# Reading a binder interface on cytidine deaminase

A loop proline, with acidic side chains nearby, marks this site on cytidine deaminase from Bacteroidota. A 92-residue helical minibinder faces it, mainly through its second and third helices.

Target sequence: MTTQQFTFEYTSFSDISELTPADQQLLSAARKVTEQAYAPYSNFFVGAVIHLENGETVKGTNQENASFPVGICAERTALSAASSLYPGVAIDTIAVSYNNHNGGKNDAPISPCGICRQTITEYENRQNTPIRIIMSGQSGKVYILQTAKHLLPFGFTAEDME

Starting binder: NPITAEELRRLLERYIQRLEELIQKVQEQGVDSMEARVLLDRAKRVKFKFEFMLDKLNKNPDDEKQREIFLRNIKLILENYPGVGAFVLAGQ

Predicted complex (target, then binder):
């Protein structure tokens, strides 16, 4: 029997002004695109913006459904669209923000849900380069992770099926 | 002739070493300007990407299709970070 550890660092910023200009633009776009989400059931509006290695960006928003399992999260919307629009181009960064219309300050970062963590893991494995993840609300702290492995250390990949 | 795993490993290791040199050079000159902070950030991000690729290559060296994907991604990364890319390639 052996005990092992998985240790990683994440970056925490007090607010968007501490980010590089490029990251400020991505997060600002993610914050703004929440306005385009379809979230009548939860009133929890999520926006995601992807920066690709070819310099392009792709946006996504959550699209809810009266049958809750049919809904698609902002990250999956953006990832699917990026792959369809720019096949074979690696994803550099995904910025995720939310606007909760049920009250509250919207000033704490939010993590992707488990389905979206697994989805990001799949794209990272397909492209063999890390996907960087920026997480924030409408204001306040910003968290940055360097790879999907930090969201989901024991992700399920095609190698697990061999 | 397709690139071998050993050739690709040596390429990535060389590029990582050049990025370490760039990071040290920028840090020694000081990171007081926005331009210096952005350059340092870009160099560190490119280094992390190449280290990630090297780890993947070491775990699956025999996959020729994967190696071609690596070469394409290396080219894209260096082209889209031109200050960093120019420094890395000048050391060849």
């Amino acid at each position: 029997m052996t005990t092992q550890q998985f240790t990683f660092e994440y970056t925490s910023f007090s607010d968007i002004s501490e980010l590089t200009p490029a990251d400020q633009q991505l997060l600002s776009a993610a914050r703004k695109v929440t306005e385009q989400a379809y979230a009548p059931y939860s009133n929890f509006f999520v926006g995601a913006v992807i920066h690709l290695e070819n310099g392009e960006t792709v946006k996504g928003t959550n699209q809810e459904n009266a049958s809750f399992p049919v809904g698609i999260c902002a990250e999956r919307t953006a990832l699917s669209a990026a792959s369809s629009l720019y096949p074979g181009v690696a994803i550099d960064t995904i910025a995720v923000s939310y606007n909760n219309h049920n009250g509250g300050k919207n000033d704490a970062p939010i993590s992707p849900c488990g389905i979206c963590r697994q989805t990001i893991t799949e794209y990272e494995n397909r492209q063999n380069t890390p996907i960087r993840i920026i997480m924030s609300g409408q204001s306040g702290k910003v968290y940055i992770l360097q790879t999907a492995k930090h969201l989901l250390p024991f992700g399920f990949t095609a190698e697990d099926m061999e | 002739n397709p690139i071998t795993a050993e050739e690709l490993r040596r390429l990535l290791e060389r590029y990582i070493q050049r990025l370490e040199e760039l990071i040290q050079k920028v840090q020694e000159q000081g990171v007081d300007s926005m331009e210096a902070r952005v350059l340092l950030d870009r160099a560190k991000r490119v280094k992390f990407k190449f280290e990630f690729m090297l780890d993947k290559l070491n775990k699956n060296p025999d996959d020729e299709k994967q190696r071609e994907i690596f070469l394409r991604n290396i080219k894209l990364i260096l082209e889209n970070y031109p200050g960093v890319g120019a420094f890395v390639l000048a050391g060849q």

No experiment stands behind these structures or outcomes; all are computed predictions. Each round edits the parent sequence, meaning the best binder so far, and is compared with it.

## Round 1: position 72

We begin in helix 3 with lysine in place of Arg72, which hydrogen-bonds to the backbone of target Gly88. Predicted affinity does not depart appreciably from the parent's, so the parent stays. Lysine only grazes target Pro87, Gly88 and Val89, suggesting that the hydrogen bond is dispensable.

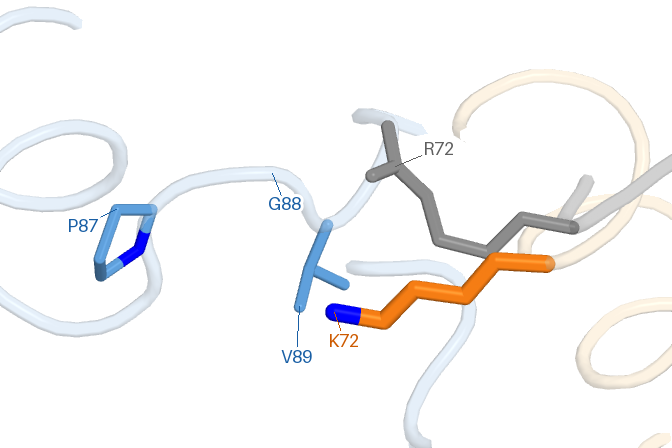
Lysine in place of Arg72 beside target Pro87, Gly88 and Val89, with the old side chain gray, the new one orange and target residues blue. Only one of the repeated predictions is pictured each time, with dashes for its possible hydrogen bonds; the discussion ignores those that don't recur across predictions.

## Round 2: position 49

Next comes glutamate in place of Lys49, a helix 2 residue that forms salt bridges with target Glu53 and Asp92 and rests against target Pro130. This should make binding much weaker, and the edit is dropped. No reliable binding arrangement emerges, probably because a negative charge now faces the target's carboxylates.

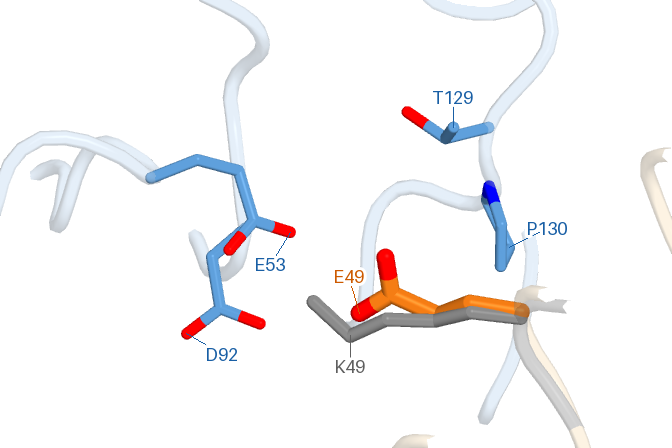
Glutamate in place of Lys49, overlaid on the parent's pose, with target Glu53, Asp92 and Pro130.

## Round 3: position 45

The binder receives phenylalanine in place of Arg45, which pairs with target Asp92 from helix 2 while lying against the like-charged target Arg132. Impaired binding is predicted, and arginine stays. The ring meets target Pro130, Arg132 and Gln146, but this packing apparently cannot repay the lost salt bridge.

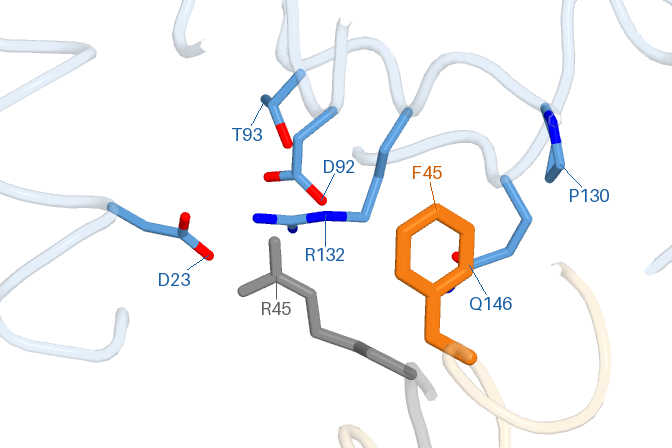
Phenylalanine in place of Arg45, with target Asp92, Pro130, Arg132 and Gln146.

## Round 4: positions 52 and 73

Here we have leucine in place of Phe52 and glutamine in place of Asn73. From helix 2, Phe52 spans target Glu124, Asn128, Thr129, Pro130 and Lys149; Asn73, in helix 3, touches target Thr129 and hydrogen-bonds to the backbone of target Gln127. Predicted affinity declines steeply, and neither edit is kept.

Leucine no longer reaches target Glu124 or Lys149, while glutamine keeps the backbone bond but leaves Thr129. Thinner packing is a plausible cause, though either edit could be responsible.

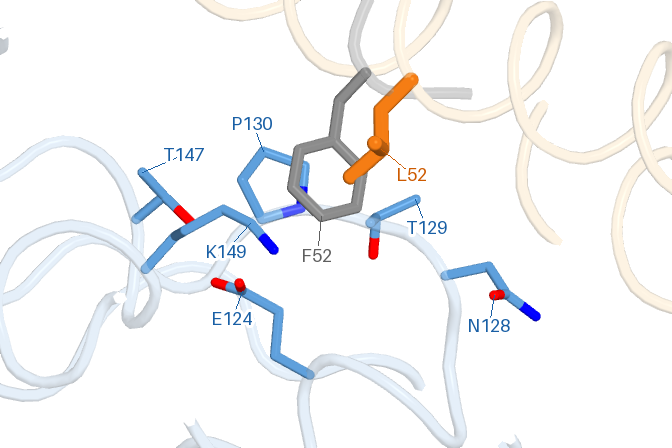
Leucine in place of Phe52, with target Glu124, Asn128, Thr129, Pro130 and Lys149.

## Round 5: positions 48 and 49

This round puts leucine in place of Phe48 and tyrosine in place of Lys49. Phe48, in helix 2, covers target Pro130, Gln146 and Thr147, beside the lysine's salt bridges. The pair should weaken binding greatly and is discarded. The complex cannot be modelled with confidence; losing the ring, the charge or both may be why.

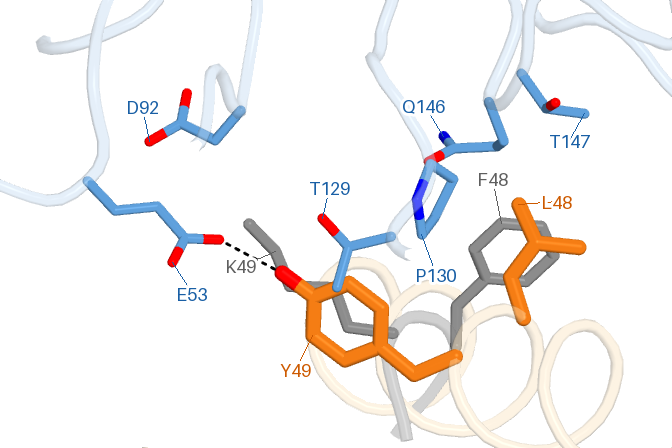
Leucine in place of Phe48 and tyrosine in place of Lys49, with target Glu53, Asp92, Pro130 and Gln146.

## Round 6: position 52

Now the edit is glutamate in place of Phe52, the ring lying across target residues 128 to 130. Severe impairment of binding is expected, so phenylalanine stays. No dependable pose is found. This patch probably wants a broad nonpolar face, and a carboxylate would be costly to bury near target Glu124.

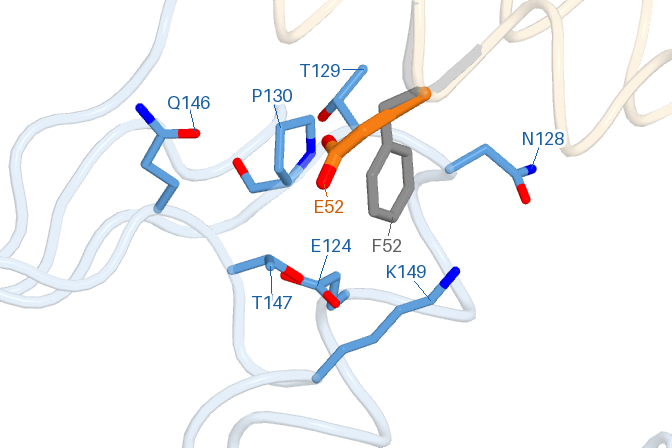
Glutamate in place of Phe52, overlaid on the parent's pose, with target Glu124, Asn128, Pro130 and Lys149.

## Round 7: positions 45 and 72

We try valine in place of Arg45 and alanine in place of Arg72, the respective partners of target Asp92 and Gly88. Predicted affinity falls below the parent's, and both edits are dropped.

Valine touches only target Arg132, and alanine makes no lasting contact. Binder Arg42 picks up target Asp23, though it also nears Arg132. The missing bridge to Asp92 would fit round 3, but the alanine may contribute too.

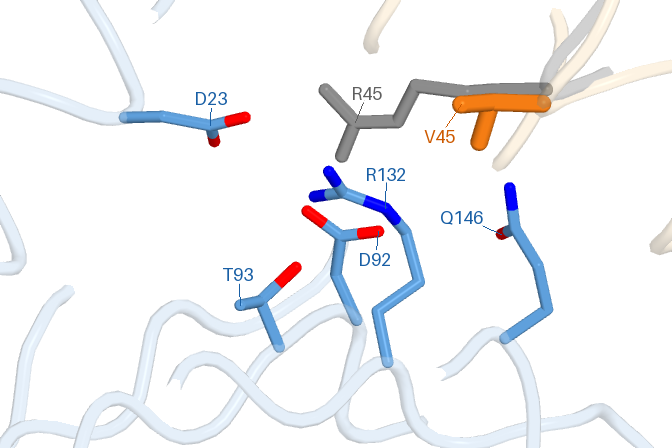
Valine in place of Arg45, with target Asp23, Asp92 and Arg132.

## Round 8: positions 41 and 73

The edits are glutamate in place of Asp41, which meets target Thr20 from helix 2, and leucine in place of Asn73, the partner of target Gln127 and Thr129. Together they should loosen binding, and the parent stands.

Glutamate bridges to target Arg132 but approaches the like-charged target Asp23. Leucine keeps the Thr129 contact, yet its side chain cannot hydrogen-bond to Gln127. Either cost might outweigh the new bridge.

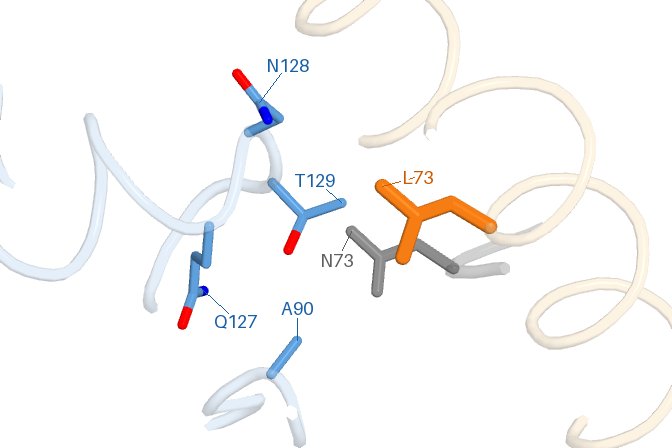
Leucine in place of Asn73, with target Gln127, Asn128 and Thr129.

## Round 9: positions 66 and 70

Helix 3 receives methionine in place of Gln66 and glutamine in place of Phe70. Both old residues meet target Asn128, the glutamine by hydrogen bond and the ring by packing. Enhanced binding is predicted, and this becomes the parent sequence.

Methionine now lies against Asn128, while the new glutamine only brushes it. Binder Lys56 gains a hydrogen bond to Asn128, and binder Ile69 reaches target Gln127. Flexible side chains may let the helix settle better on this loop, but neither edit can be credited alone.

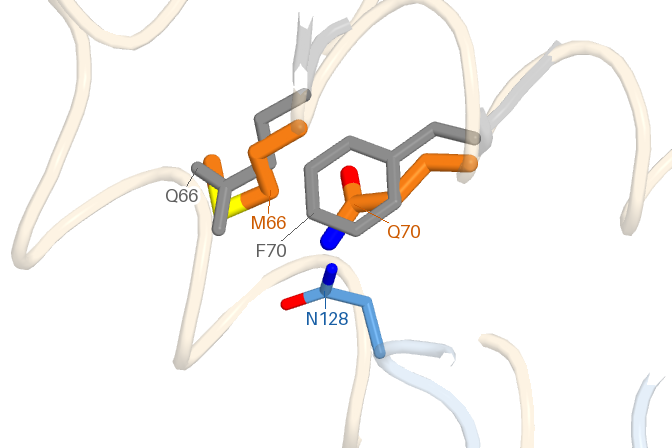
Methionine in place of Gln66 and glutamine in place of Phe70, with target Asn128.

## Round 10: positions 48 and 56

In helix 2 we put leucine in place of Phe48, the ring on target Pro130, Gln146 and Thr147, and leucine in place of Lys56, which hydrogen-bonds to target Asn125 and Asn128. Predicted affinity drops sharply, and neither edit survives.

Leu48 retains only target Gln146, and Leu56 leans on Asn128 without hydrogen bonds. Uncovering the proline and removing the polar contacts could both matter.

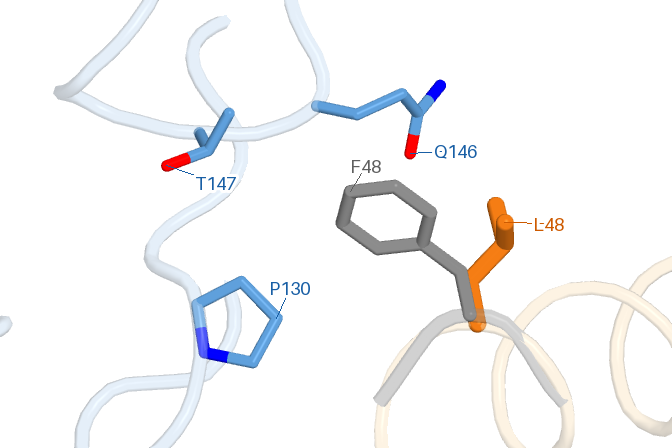
Leucine in place of Phe48, with target Pro130, Gln146 and Thr147.

## Round 11: position 49

Next is histidine in place of Lys49, the partner of target Glu53, Asp92 and Pro130. This should make binding far weaker, so lysine stays. Histidine still touches the proline but forms no salt bridge. It is shorter and mostly neutral, so, like glutamate and tyrosine, it probably fails to supply the positive charge these acids favor.

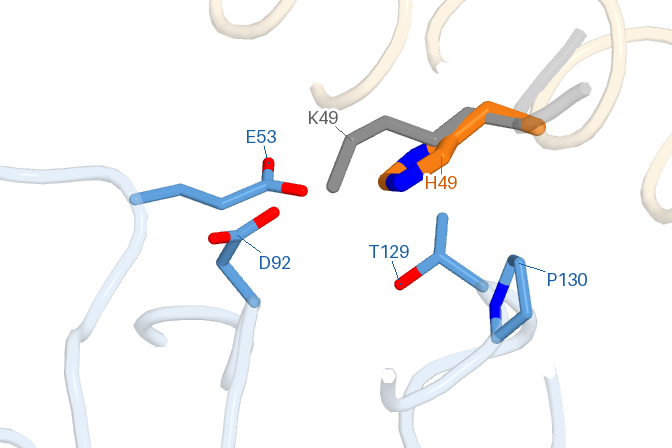
Histidine in place of Lys49, with target Glu53, Asp92 and Pro130.

## Round 12: positions 48 and 56

This time leucine in place of Phe48 comes with methionine in place of Lys56. The old residues serve the target's Pro130 patch and its Asn125 and Asn128, respectively. Binding is predicted to suffer badly, and the parent is retained.

Leucine again holds only target Gln146, methionine skims Asn128, and binder Asn73 shifts from target Gln127 to Gly88 and Ala90. The recurring leucine is suspect, but it is never tested alone.

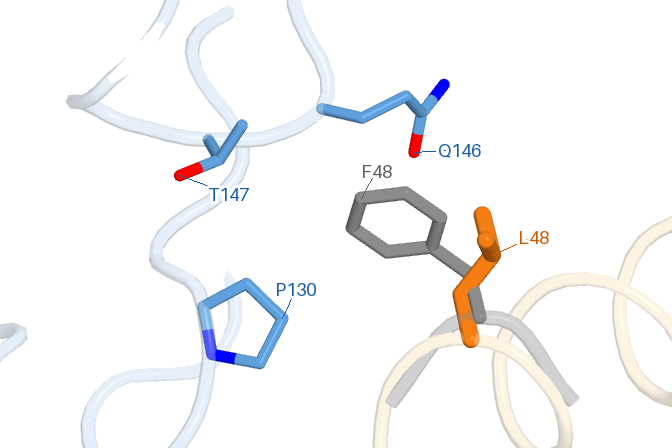
Leucine in place of Phe48, with target Pro130, Gln146 and Thr147.

## Round 13: positions 41 and 76

We put leucine in place of Asp41, next to target Thr20, and tyrosine in place of Leu76, which rests against target Glu53 from helix 3. Predicted affinity declines markedly, and both edits are set aside.

Leucine scarcely reaches Thr20, while tyrosine touches Glu53 and target Asn54. Binder Met34 leaves target Pro21, and binder Lys56 loses its bond to Asn128. These modest changes do not readily explain so large a fall.

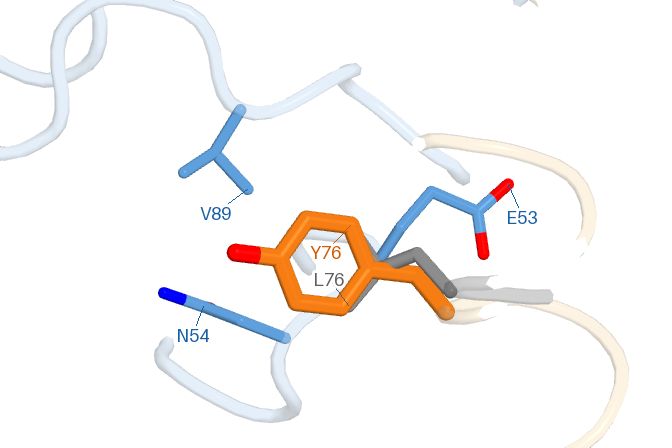
Tyrosine in place of Leu76, with target Glu53, Asn54 and Val89.

## Round 14: position 76

Here the edit is isoleucine in place of Leu76, the neighbor of target Glu53. It should make little difference to binding, and the parent is unchanged. Isoleucine keeps the same contact, as seems reasonable for a nonpolar side chain of equal size.

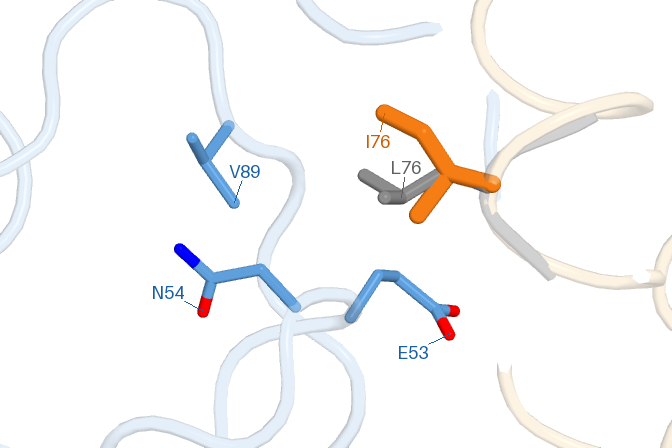
Isoleucine in place of Leu76, with target Glu53, Asn54 and Val89.

## Round 15: position 81

The binder receives arginine in place of Tyr81, a loop residue after helix 3 that only grazes target Glu53 and Asp92. Stronger binding is predicted, and this becomes the parent sequence.

Arginine forms salt bridges with both acids, joining binder Lys49 there. Binder Gln70 also hydrogen-bonds to target Asn128, while Lys56 loses its bond to that residue. The gain probably comes from bringing a long, positive side chain within reach of the acidic patch.

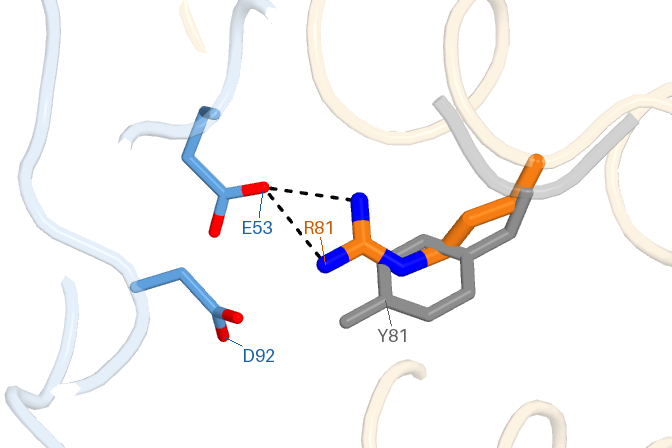
Arginine in place of Tyr81, with target Glu53 and Asp92.

## Round 16: positions 38 and 48

Helix 2 takes leucine in place of Val38, which brushes target Pro21, and alanine in place of Phe48, which covers target Pro130 and Gln146. Predicted affinity falls far below the parent's, and neither edit is kept.

Leucine reaches target Thr20, but alanine has no stable contact, and binder Arg45 loses its bridge to Asp92. Removing the ring may unsettle its neighbors, although the leucine could share the blame.

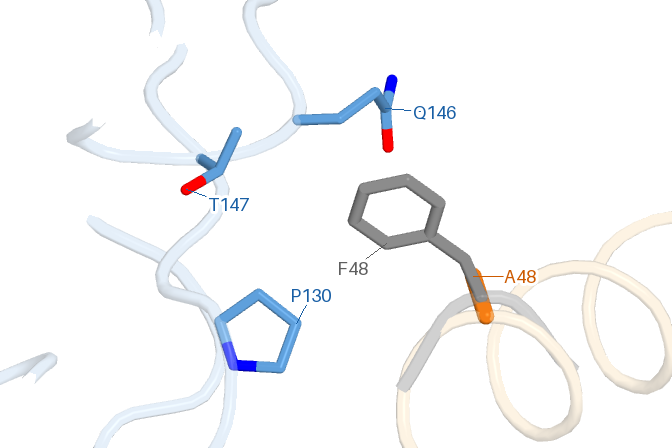
Alanine in place of Phe48, with target Pro130, Gln146 and Thr147.

## What this target wants

The best design comes from round 15 and carries methionine in place of Gln66, glutamine in place of Phe70 and arginine in place of Tyr81. Its interface is confidently modelled, and it is predicted to bind far better than the starting binder.

Final binder: NPITAEELRRLLERYIQRLEELIQKVQEQGVDSMEARVLLDRAKRVKFKFEFMLDKLNKNPDDEKMREIQLRNIKLILENRPGVGAFVLAGQ

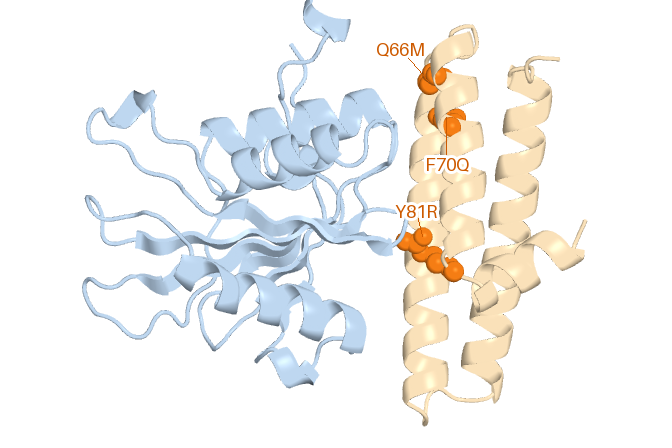
The final complex, with the target pale blue, the binder pale orange and side chains that differ from the start as orange spheres.

The predictions favor long, positive side chains facing target Glu53 and Asp92. Binder Lys49 and Arg81 reach both acids, and Arg45 reaches Asp92 and target Asp23. Around target Pro130, they favor phenylalanine at binder positions 48 and 52, although the evidence for 48 comes entirely from paired edits.

Along target residues 125 to 129, the favored arrangement mixes binder Met66 for packing with Lys56, Gln70 and Asn73 for hydrogen bonds, though their separate contributions are unresolved. There is some latitude at the edge, where binder position 72 accepts lysine and 76 accepts isoleucine.

The predictions argue against removing or reversing the charge at binder position 49, putting an acid at 52, shrinking either central ring, or trading the salt bridge at 45 for nonpolar packing.